Researcher: The target is a response regulator transcription factor from Actinomycetes, possibly one domain of it: MAHLSPRERQVLELIGEGLTNRQIAERLFLAEKTVKNRISSLLAKLGVGRRVQAAVIAERLRERADGQGPHDRADVPGPEEG

The starting antibody Fv, with heavy (HC) and light (LC) chains each numbered sequentially, is: VH: QVQLQESGPGLVAPSQSLSITCTVSGFSLDDNADNWVRQPPGKGLEWLGMIAADGTLYYNSALKSRLSISKDNSKSQVFLKMNSLHTDDTARYYCARYQGPERIYWGQGTTLTVSS VL: DIVLTQSPASLSASVGETVTITCRASGNVRTYLAWYQQKQGKSPQLLVYYASRLTDGVPSRFSGSGSGTQYSLKINSLQPDDFGSYYCQHTYLFPLTFGGGTKLEIK

Predicted structure:
Amino acid sequence: MAHLSPRERQVLELIGEGLTNRQIAERLFLAEKTVKNRISSLLAKLGVGRRVQAAVIAERLRERADGQGPHDRADVPGPEEG
Amino acid sequence: QVQLQESGPGLVAPSQSLSITCTVSGFSLDDNADNWVRQPPGKGLEWLGMIAADGTLYYNSALKSRLSISKDNSKSQVFLKMNSLHTDDTARYYCARYQGPERIYWGQGTTLTVSS
Amino acid sequence: DIVLTQSPASLSASVGETVTITCRASGNVRTYLAWYQQKQGKSPQLLVYYASRLTDGVPSRFSGSGSGTQYSLKINSLQPDDFGSYYCQHTYLFPLTFGGGTKLEIK
Repeated sequence: MAHLSPRERQVLELIGEGLTNRQIAERLFLAEKTVKNRISSLLAKLGVGRRVQAAVIAERLRERADGQGPHDRADVPGPEEG
Repeated sequence: QVQLQESGPGLVAPSQSLSITCTVSGFSLDDNADNWVRQPPGKGLEWLGMIAADGTLYYNSALKSRLSISKDNSKSQVFLKMNSLHTDDTARYYCARYQGPERIYWGQGTTLTVSS
Repeated sequence: DIVLTQSPASLSASVGETVTITCRASGNVRTYLAWYQQKQGKSPQLLVYYASRLTDGVPSRFSGSGSGTQYSLKINSLQPDDFGSYYCQHTYLFPLTFGGGTKLEIK
């Protein structure tokens, strides 16, 4: 995984949970504008152009952390487009 | 660094109103969410409410009819007002500035005693 | 409202022992759980955020763990400076409730 800061990892996880920028701002105690800026930086660090691509990465990380095996990895979109 | 200091009346009679001011000093780089927390003598922490960076207000469900949080950015102050005080409202009152989940600045707290 | 239940409410231990404090949530808080230390007469201080991440300057003998509704704070090799009260708080949904606290006393 890219070298994300702890706060960047938190933003990525919240994207994977399907939260809006406002909901992310509430969770992280930030203004929505600050969240937008951090998401832009996060996308650049991950090398993806779209929020939905980041959400796929977040879901893969969650599945590894939960110990769930990659039993449907052929159906995972996003990173395979590269 | 960011420093917070609460100031309030100290002693108030029942049924009166409380106003506590949190004055924030020092350099703050990010947007903030300012929280109020109280602690009765010998007891645990109780979250009272928050004013988010965009001004949105959130309150403790049981107390919200008596609470009002506001801020004045030009003076770097956050305010807690509480009406209809009971002796059960006797506690140390803290303000806490949240700058993300990893960075929380607490004031020293100010004691409120509600007594005749 | 999500209720956090801490166990034990109080604990006596000796310097050098290892202790574990638990925090159980009435609903899934998805690792949005913080641990605070409060020494007698002082303000609370953040120790752990996001269930397992140590705040800068916190000794590595502190560790947080858990997911879902079950969370723990472990303190290895207790030092005299570790005695005080410990609180969990979730930041998943409003209101941002605290647990009832655990008082850690020297035996």

Modeller: All structures and binding effects discussed here are computed, not measured.

Researcher: Would you keep the LC R30G design or drop it?

Modeller: Drop it; predicted binding suffers. This CDR-L1 arginine has no stable target contact, yet with glycine the antibody cannot be placed reliably. The contacts don't explain the loss.

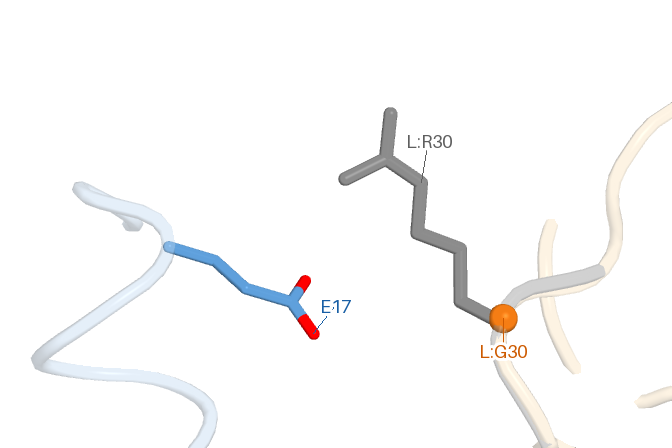
LC R30G overlaid on the earlier pose, with the old side chain gray, the new residue orange and target E17 blue. Throughout, dashed lines are the polar contacts of just the one model drawn; the text goes by what most predictions agree on, which may be fewer bonds.

Researcher: How does predicted affinity change with HC Y98A?

Modeller: It falls. The CDR-H3 tyrosine rests against target F29, and the alanine design has no dependable pose. A methyl group probably cannot replace the ring's packing surface.

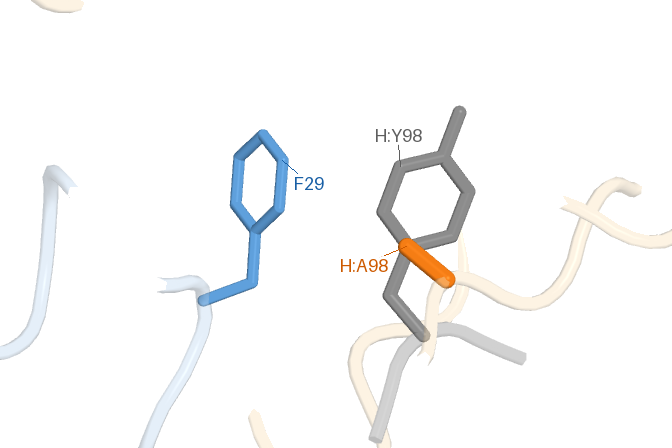
HC Y98A with target F29.

Researcher: LC R30K with LC Y92M: keep or toss?

Modeller: Toss; modelled binding worsens. LC Y92 in CDR-L3 lies against target R27 and hydrogen-bonds to it through the backbone, while LC R30 has no steady partner. The new pose is uncertain, and neither edit can be blamed alone.

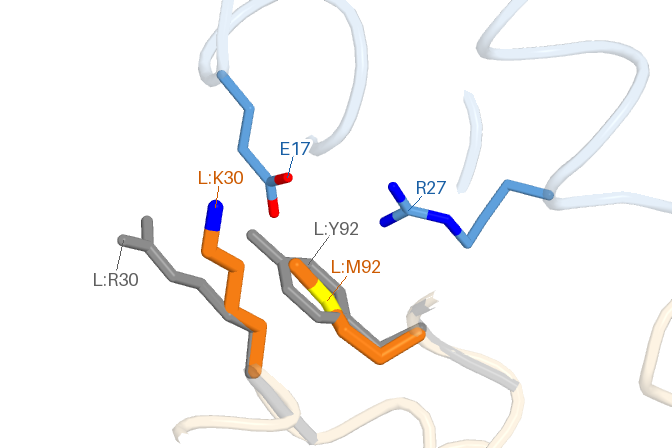
LC Y92M and R30K overlaid on the earlier pose, with target E17 and R27.

Researcher: Gain, loss or no change from LC Y49S?

Modeller: A predicted loss. This framework tyrosine only grazes target Q10, but serine leaves no trustworthy pose. The ring may support the neighbouring binding loops.

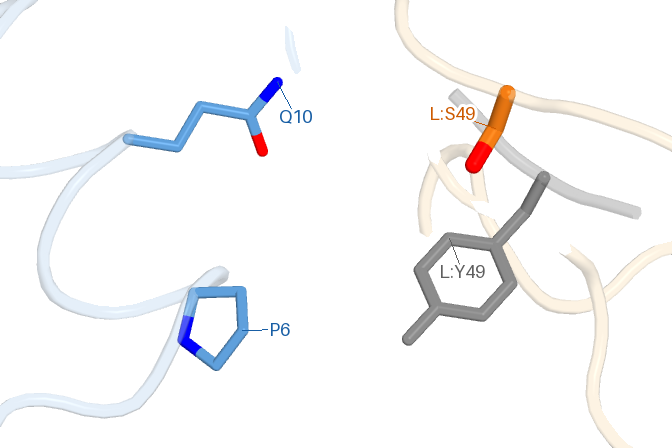
LC Y49S with target P6 and Q10.

Researcher: Would you keep a design with HC Y98W, Q99R and E102R?

Modeller: Drop it; computed binding suffers. In CDR-H3, HC Y98 meets target F29, the HC Q99 backbone hydrogen-bonds to target R7, and HC E102 forms a salt bridge with that arginine. No clear pose survives. Added positive charge could repel target R7, though the bulkier tryptophan may also matter.

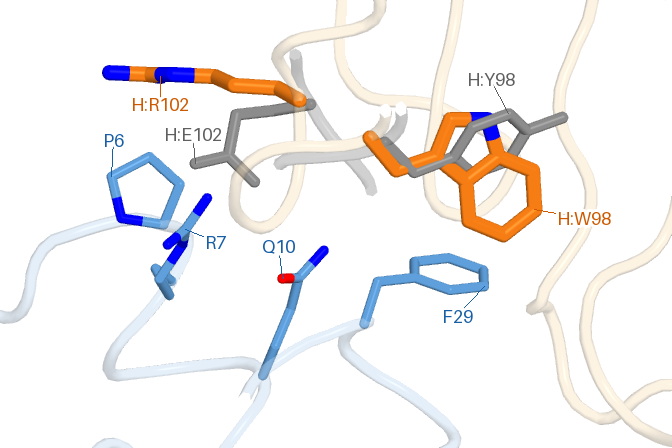
HC Y98W and E102R overlaid on the earlier pose, with target R7 and F29.

Researcher: What happens to predicted affinity with LC T31S and F94N?

Modeller: It rises. LC position 31 has no lasting contact before or after, and LC N94 gives up the phenylalanine's faint touch on target E26. Elsewhere, HC A53 gains packing against target L30, but that hardly explains the improvement. This design becomes the template for further edits.

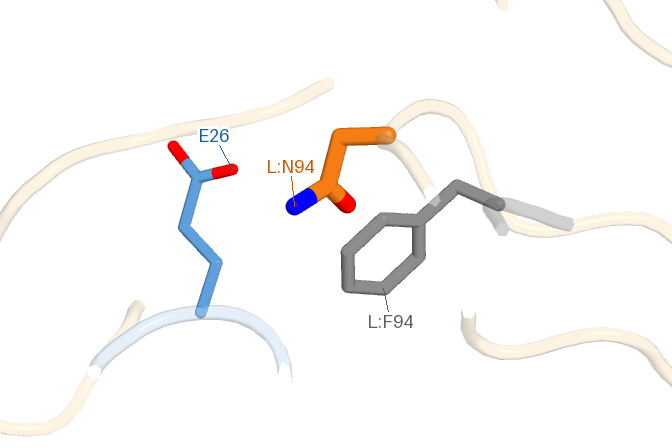
LC F94N with target E26.

Researcher: HC P101L: keep or toss?

Modeller: Keep; predicted binding improves greatly, making this the template. The CDR-H3 proline touches only target L28, whereas leucine reaches target Q10, L28 and F29. HC G100 gains a backbone-to-backbone hydrogen bond with target L28, and LC L96 regains contact with target F29. Leucine plausibly offers more nonpolar surface while freeing the backbone from proline's ring.

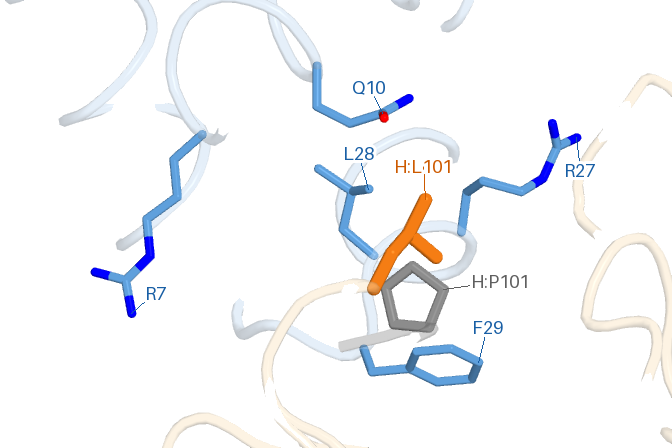
HC P101L with target Q10, L28 and F29.

Researcher: Gain, loss or no change from HC Y98R with LC R30G?

Modeller: A large predicted loss. HC R98 still meets target F29, and LC position 30 still lacks a steady partner. However, the antibody shifts and HC G100 loses its bond to target L28. Arginine may be a poor substitute for the aromatic ring, but LC R30G is also unfavorable alone.

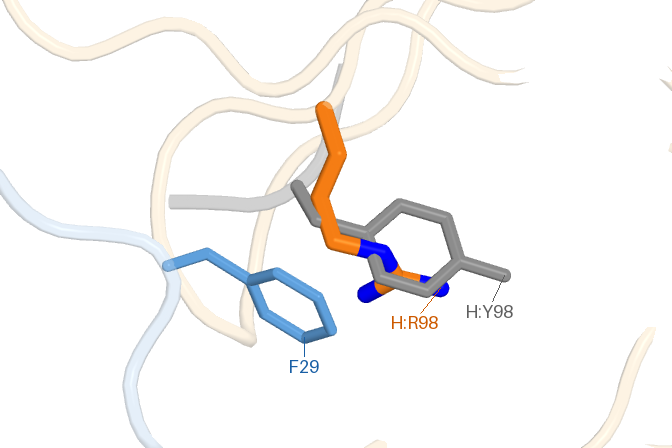
HC Y98R with target F29.

Researcher: Would you keep or drop HC Y58F with LC Y32F and L96Y?

Modeller: Drop it; modelled binding suffers badly. Without their hydroxyls, HC F58 only packs against target E26 instead of hydrogen-bonding, and LC F32 trades its bond and packing with target R27 for contact with target L14. LC Y96 stays on target F29. The pose moves, bringing HC D54 near the likewise negative target E26. Lost bonds and repulsion could both contribute.

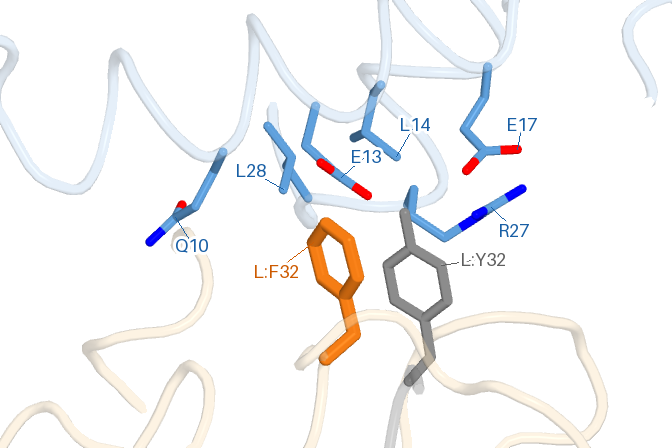
LC Y32F with target L14, E17 and R27.

Researcher: Describe the change in predicted affinity from HC Y58L, HC Y98P and LC R53D.

Modeller: It falls sharply. In the template, HC Y58 bonds to target E26, HC Y98 meets target F29, and LC R53 in CDR-L2 hydrogen-bonds to target Q10 and pairs with target E13. The new design cannot be placed with confidence. Aspartate may repel target E13 and proline may distort CDR-H3, but their effects aren't separable.

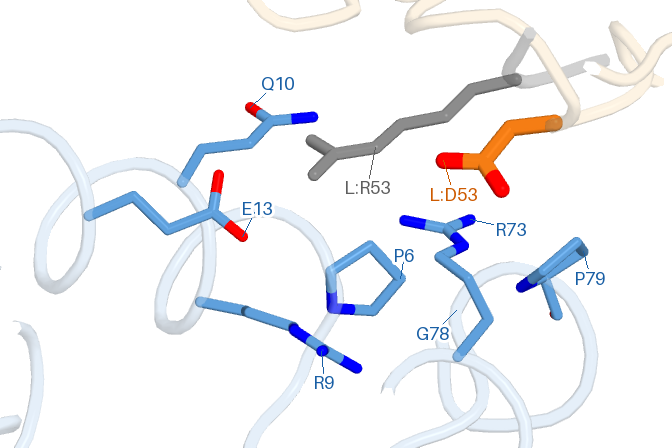
LC R53D with target R9, Q10 and E13.

Researcher: HC A53V, HC G100F and LC L93Q: keep or toss?

Modeller: Keep; computed binding improves, and all three enter the template. HC F100 retains the backbone bond to target L28 and adds packing against target R7, Q10, L28, L30 and R38. In CDR-H2, HC V53 covers target L30 as well as A31, while LC position 93 remains without stable contact. The HC L101 backbone also gains a bond to target Q10. The ring seems to fill space that glycine leaves empty, although no design isolates it.

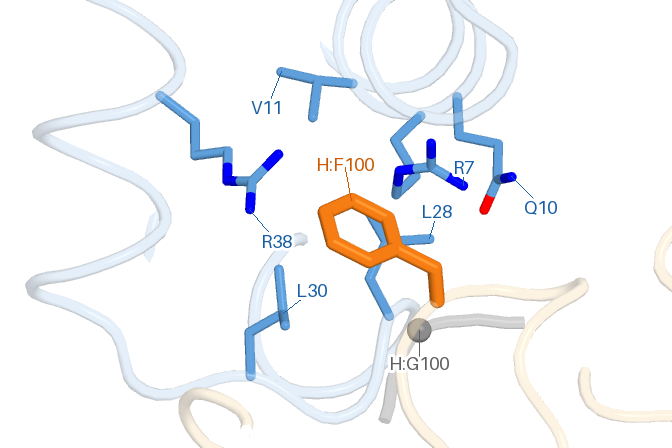
HC G100F with target R7, Q10, L28, L30 and R38.

Researcher: Gain, loss or no change from HC F100Q and L101F?

Modeller: A large computed loss. HC Q100 hydrogen-bonds to target R7 but keeps packing only with target L30. HC F101 still touches target Q10 and L28, its backbone now bonding to the latter instead of the former. HC E102 loses its bond to target Q10, and LC Y32 lets go of target E17. New contacts, HC V53 with target F29 and LC N94 with target E26, apparently don't compensate.

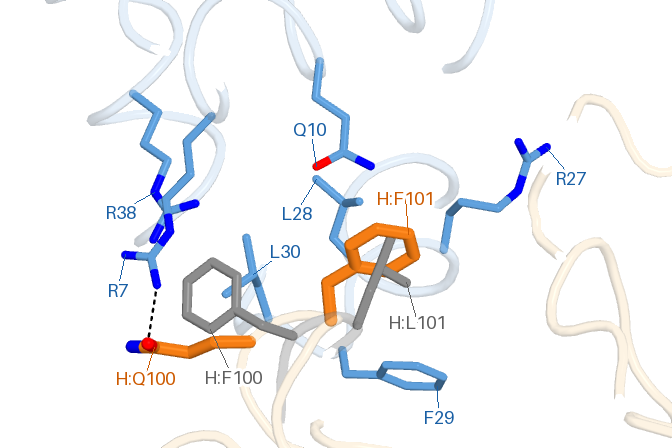
HC F100Q and L101F with target R7, Q10, L28 and L30, the old binder overlaid on the new pose.

Researcher: Would you keep a design with LC Y32F, Y50F and Y92I?

Modeller: Drop it; predicted binding suffers. LC F32 holds target L14 and R27 but loses E17, LC F50 now only brushes target E13, and LC I92 touches target R27 without the backbone bond. HC Y58 also loses its bond to target E26. These nonpolar replacements probably suit this charged surface less well.

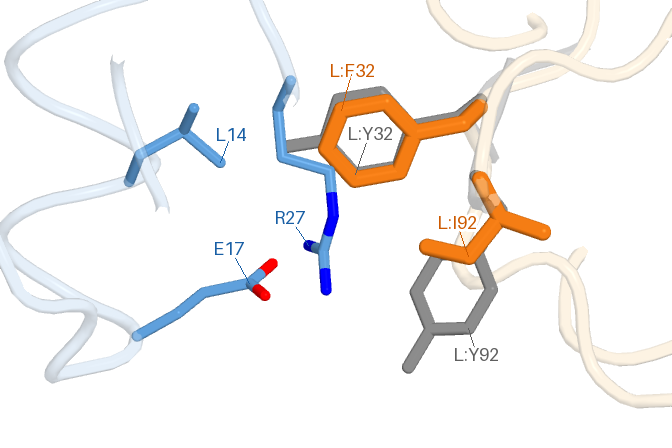
LC Y32F and Y92I with target L14, E17 and R27.

Researcher: How does predicted affinity respond to HC M50I with LC Y92E?

Modeller: It falls steeply. HC M50 in CDR-H2 sits against target F29, and LC Y92 against target R27; afterwards no reliable pose emerges. Glutamate could in principle pair with arginine, but losing the ring or the flexible methionine may cost more.

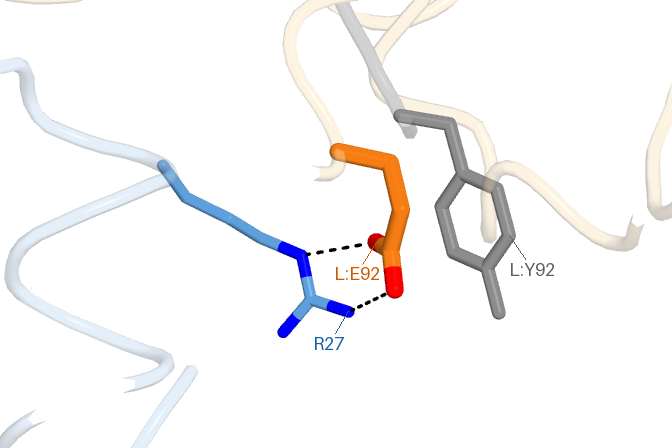
LC Y92E with target R27.

Researcher: LC Y32F alone: keep or toss?

Modeller: Toss; modelled binding worsens greatly. The CDR-L1 ring still meets target L14 and R27 but loses its packing and hydrogen bond with target E17. Although LC Y50 gains contact with target Q10, HC L101 and E102 lose their bonds to it, and HC F100 leaves target R38. The hydroxyl appears to help seat the wider interface. The contacts don't explain why the loss is smaller alongside LC Y50F and Y92I.

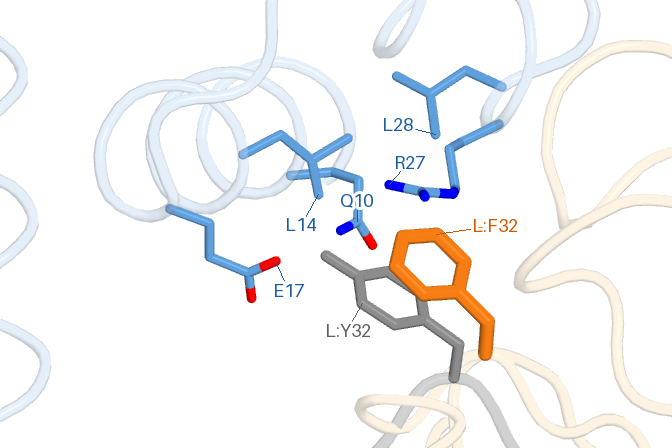
LC Y32F with target Q10, L14, E17 and R27.

Researcher: Gain, loss or no change from HC Y98Q with LC R53N?

Modeller: A large predicted loss. HC Q98 still touches target F29. LC N53 escapes the arginine's like-charge approach to target R9, but forfeits packing there and the salt bridge to target E13. The antibody shifts, and HC F100 loses target Q10, R38 and its bond to target L28. HC V53 and L101 reach target F29 and LC Y50 bonds to target E13, seemingly too little in return.

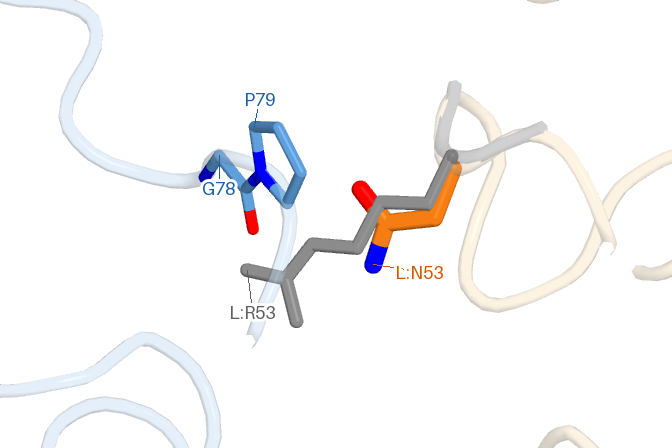
LC R53N with target G78 and P79, the old binder overlaid on the new pose.

Researcher: Which design is best overall?

Modeller: The template carrying HC A53V, G100F and P101L with LC T31S, L93Q and F94N. It is predicted to bind far better than the start, with a confidently modelled interface: VH: QVQLQESGPGLVAPSQSLSITCTVSGFSLDDNADNWVRQPPGKGLEWLGMIAVDGTLYYNSALKSRLSISKDNSKSQVFLKMNSLHTDDTARYYCARYQFLERIYWGQGTTLTVSS VL: DIVLTQSPASLSASVGETVTITCRASGNVRSYLAWYQQKQGKSPQLLVYYASRLTDGVPSRFSGSGSGTQYSLKINSLQPDDFGSYYCQHTYQNPLTFGGGTKLEIK

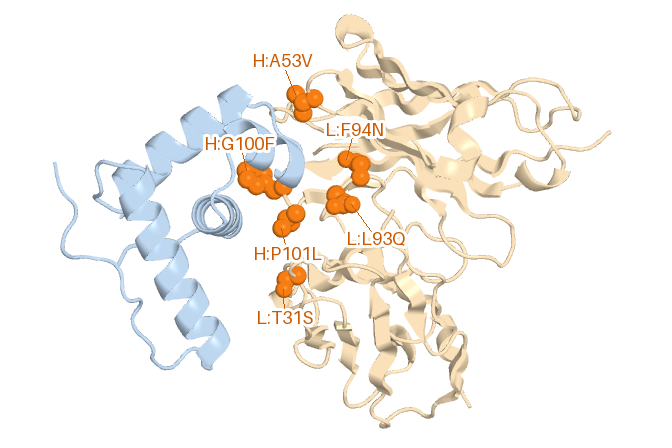
The final complex, with the target pale blue, the binder pale orange and side chains that differ from the start as orange spheres.

Researcher: What does this target want from a binder?

Modeller: The predictions favor hydrophobic cover over target L28 through A31. That means leucine at HC 101, the clearest single gain, with phenylalanine at HC 100 and valine at HC 53, which improve matters as part of a group. HC M50, HC Y98 and LC L96 gather around target F29.

Around that core, they favor polar partners: tyrosines at LC 32, LC 92 and HC 58 for target E17, R27 and E26 respectively, aspartate at HC 31 for target T34, glutamate at HC 102 for target R7, and arginine at LC 53 for target E13.

They disfavor removing the LC Y32 hydroxyl, shrinking HC Y98 and, judging from combined edits, reversing those salt-bridge charges. They also argue against trimming LC Y49 or LC R30, which looks idle at first but pairs with target E17 in the final model.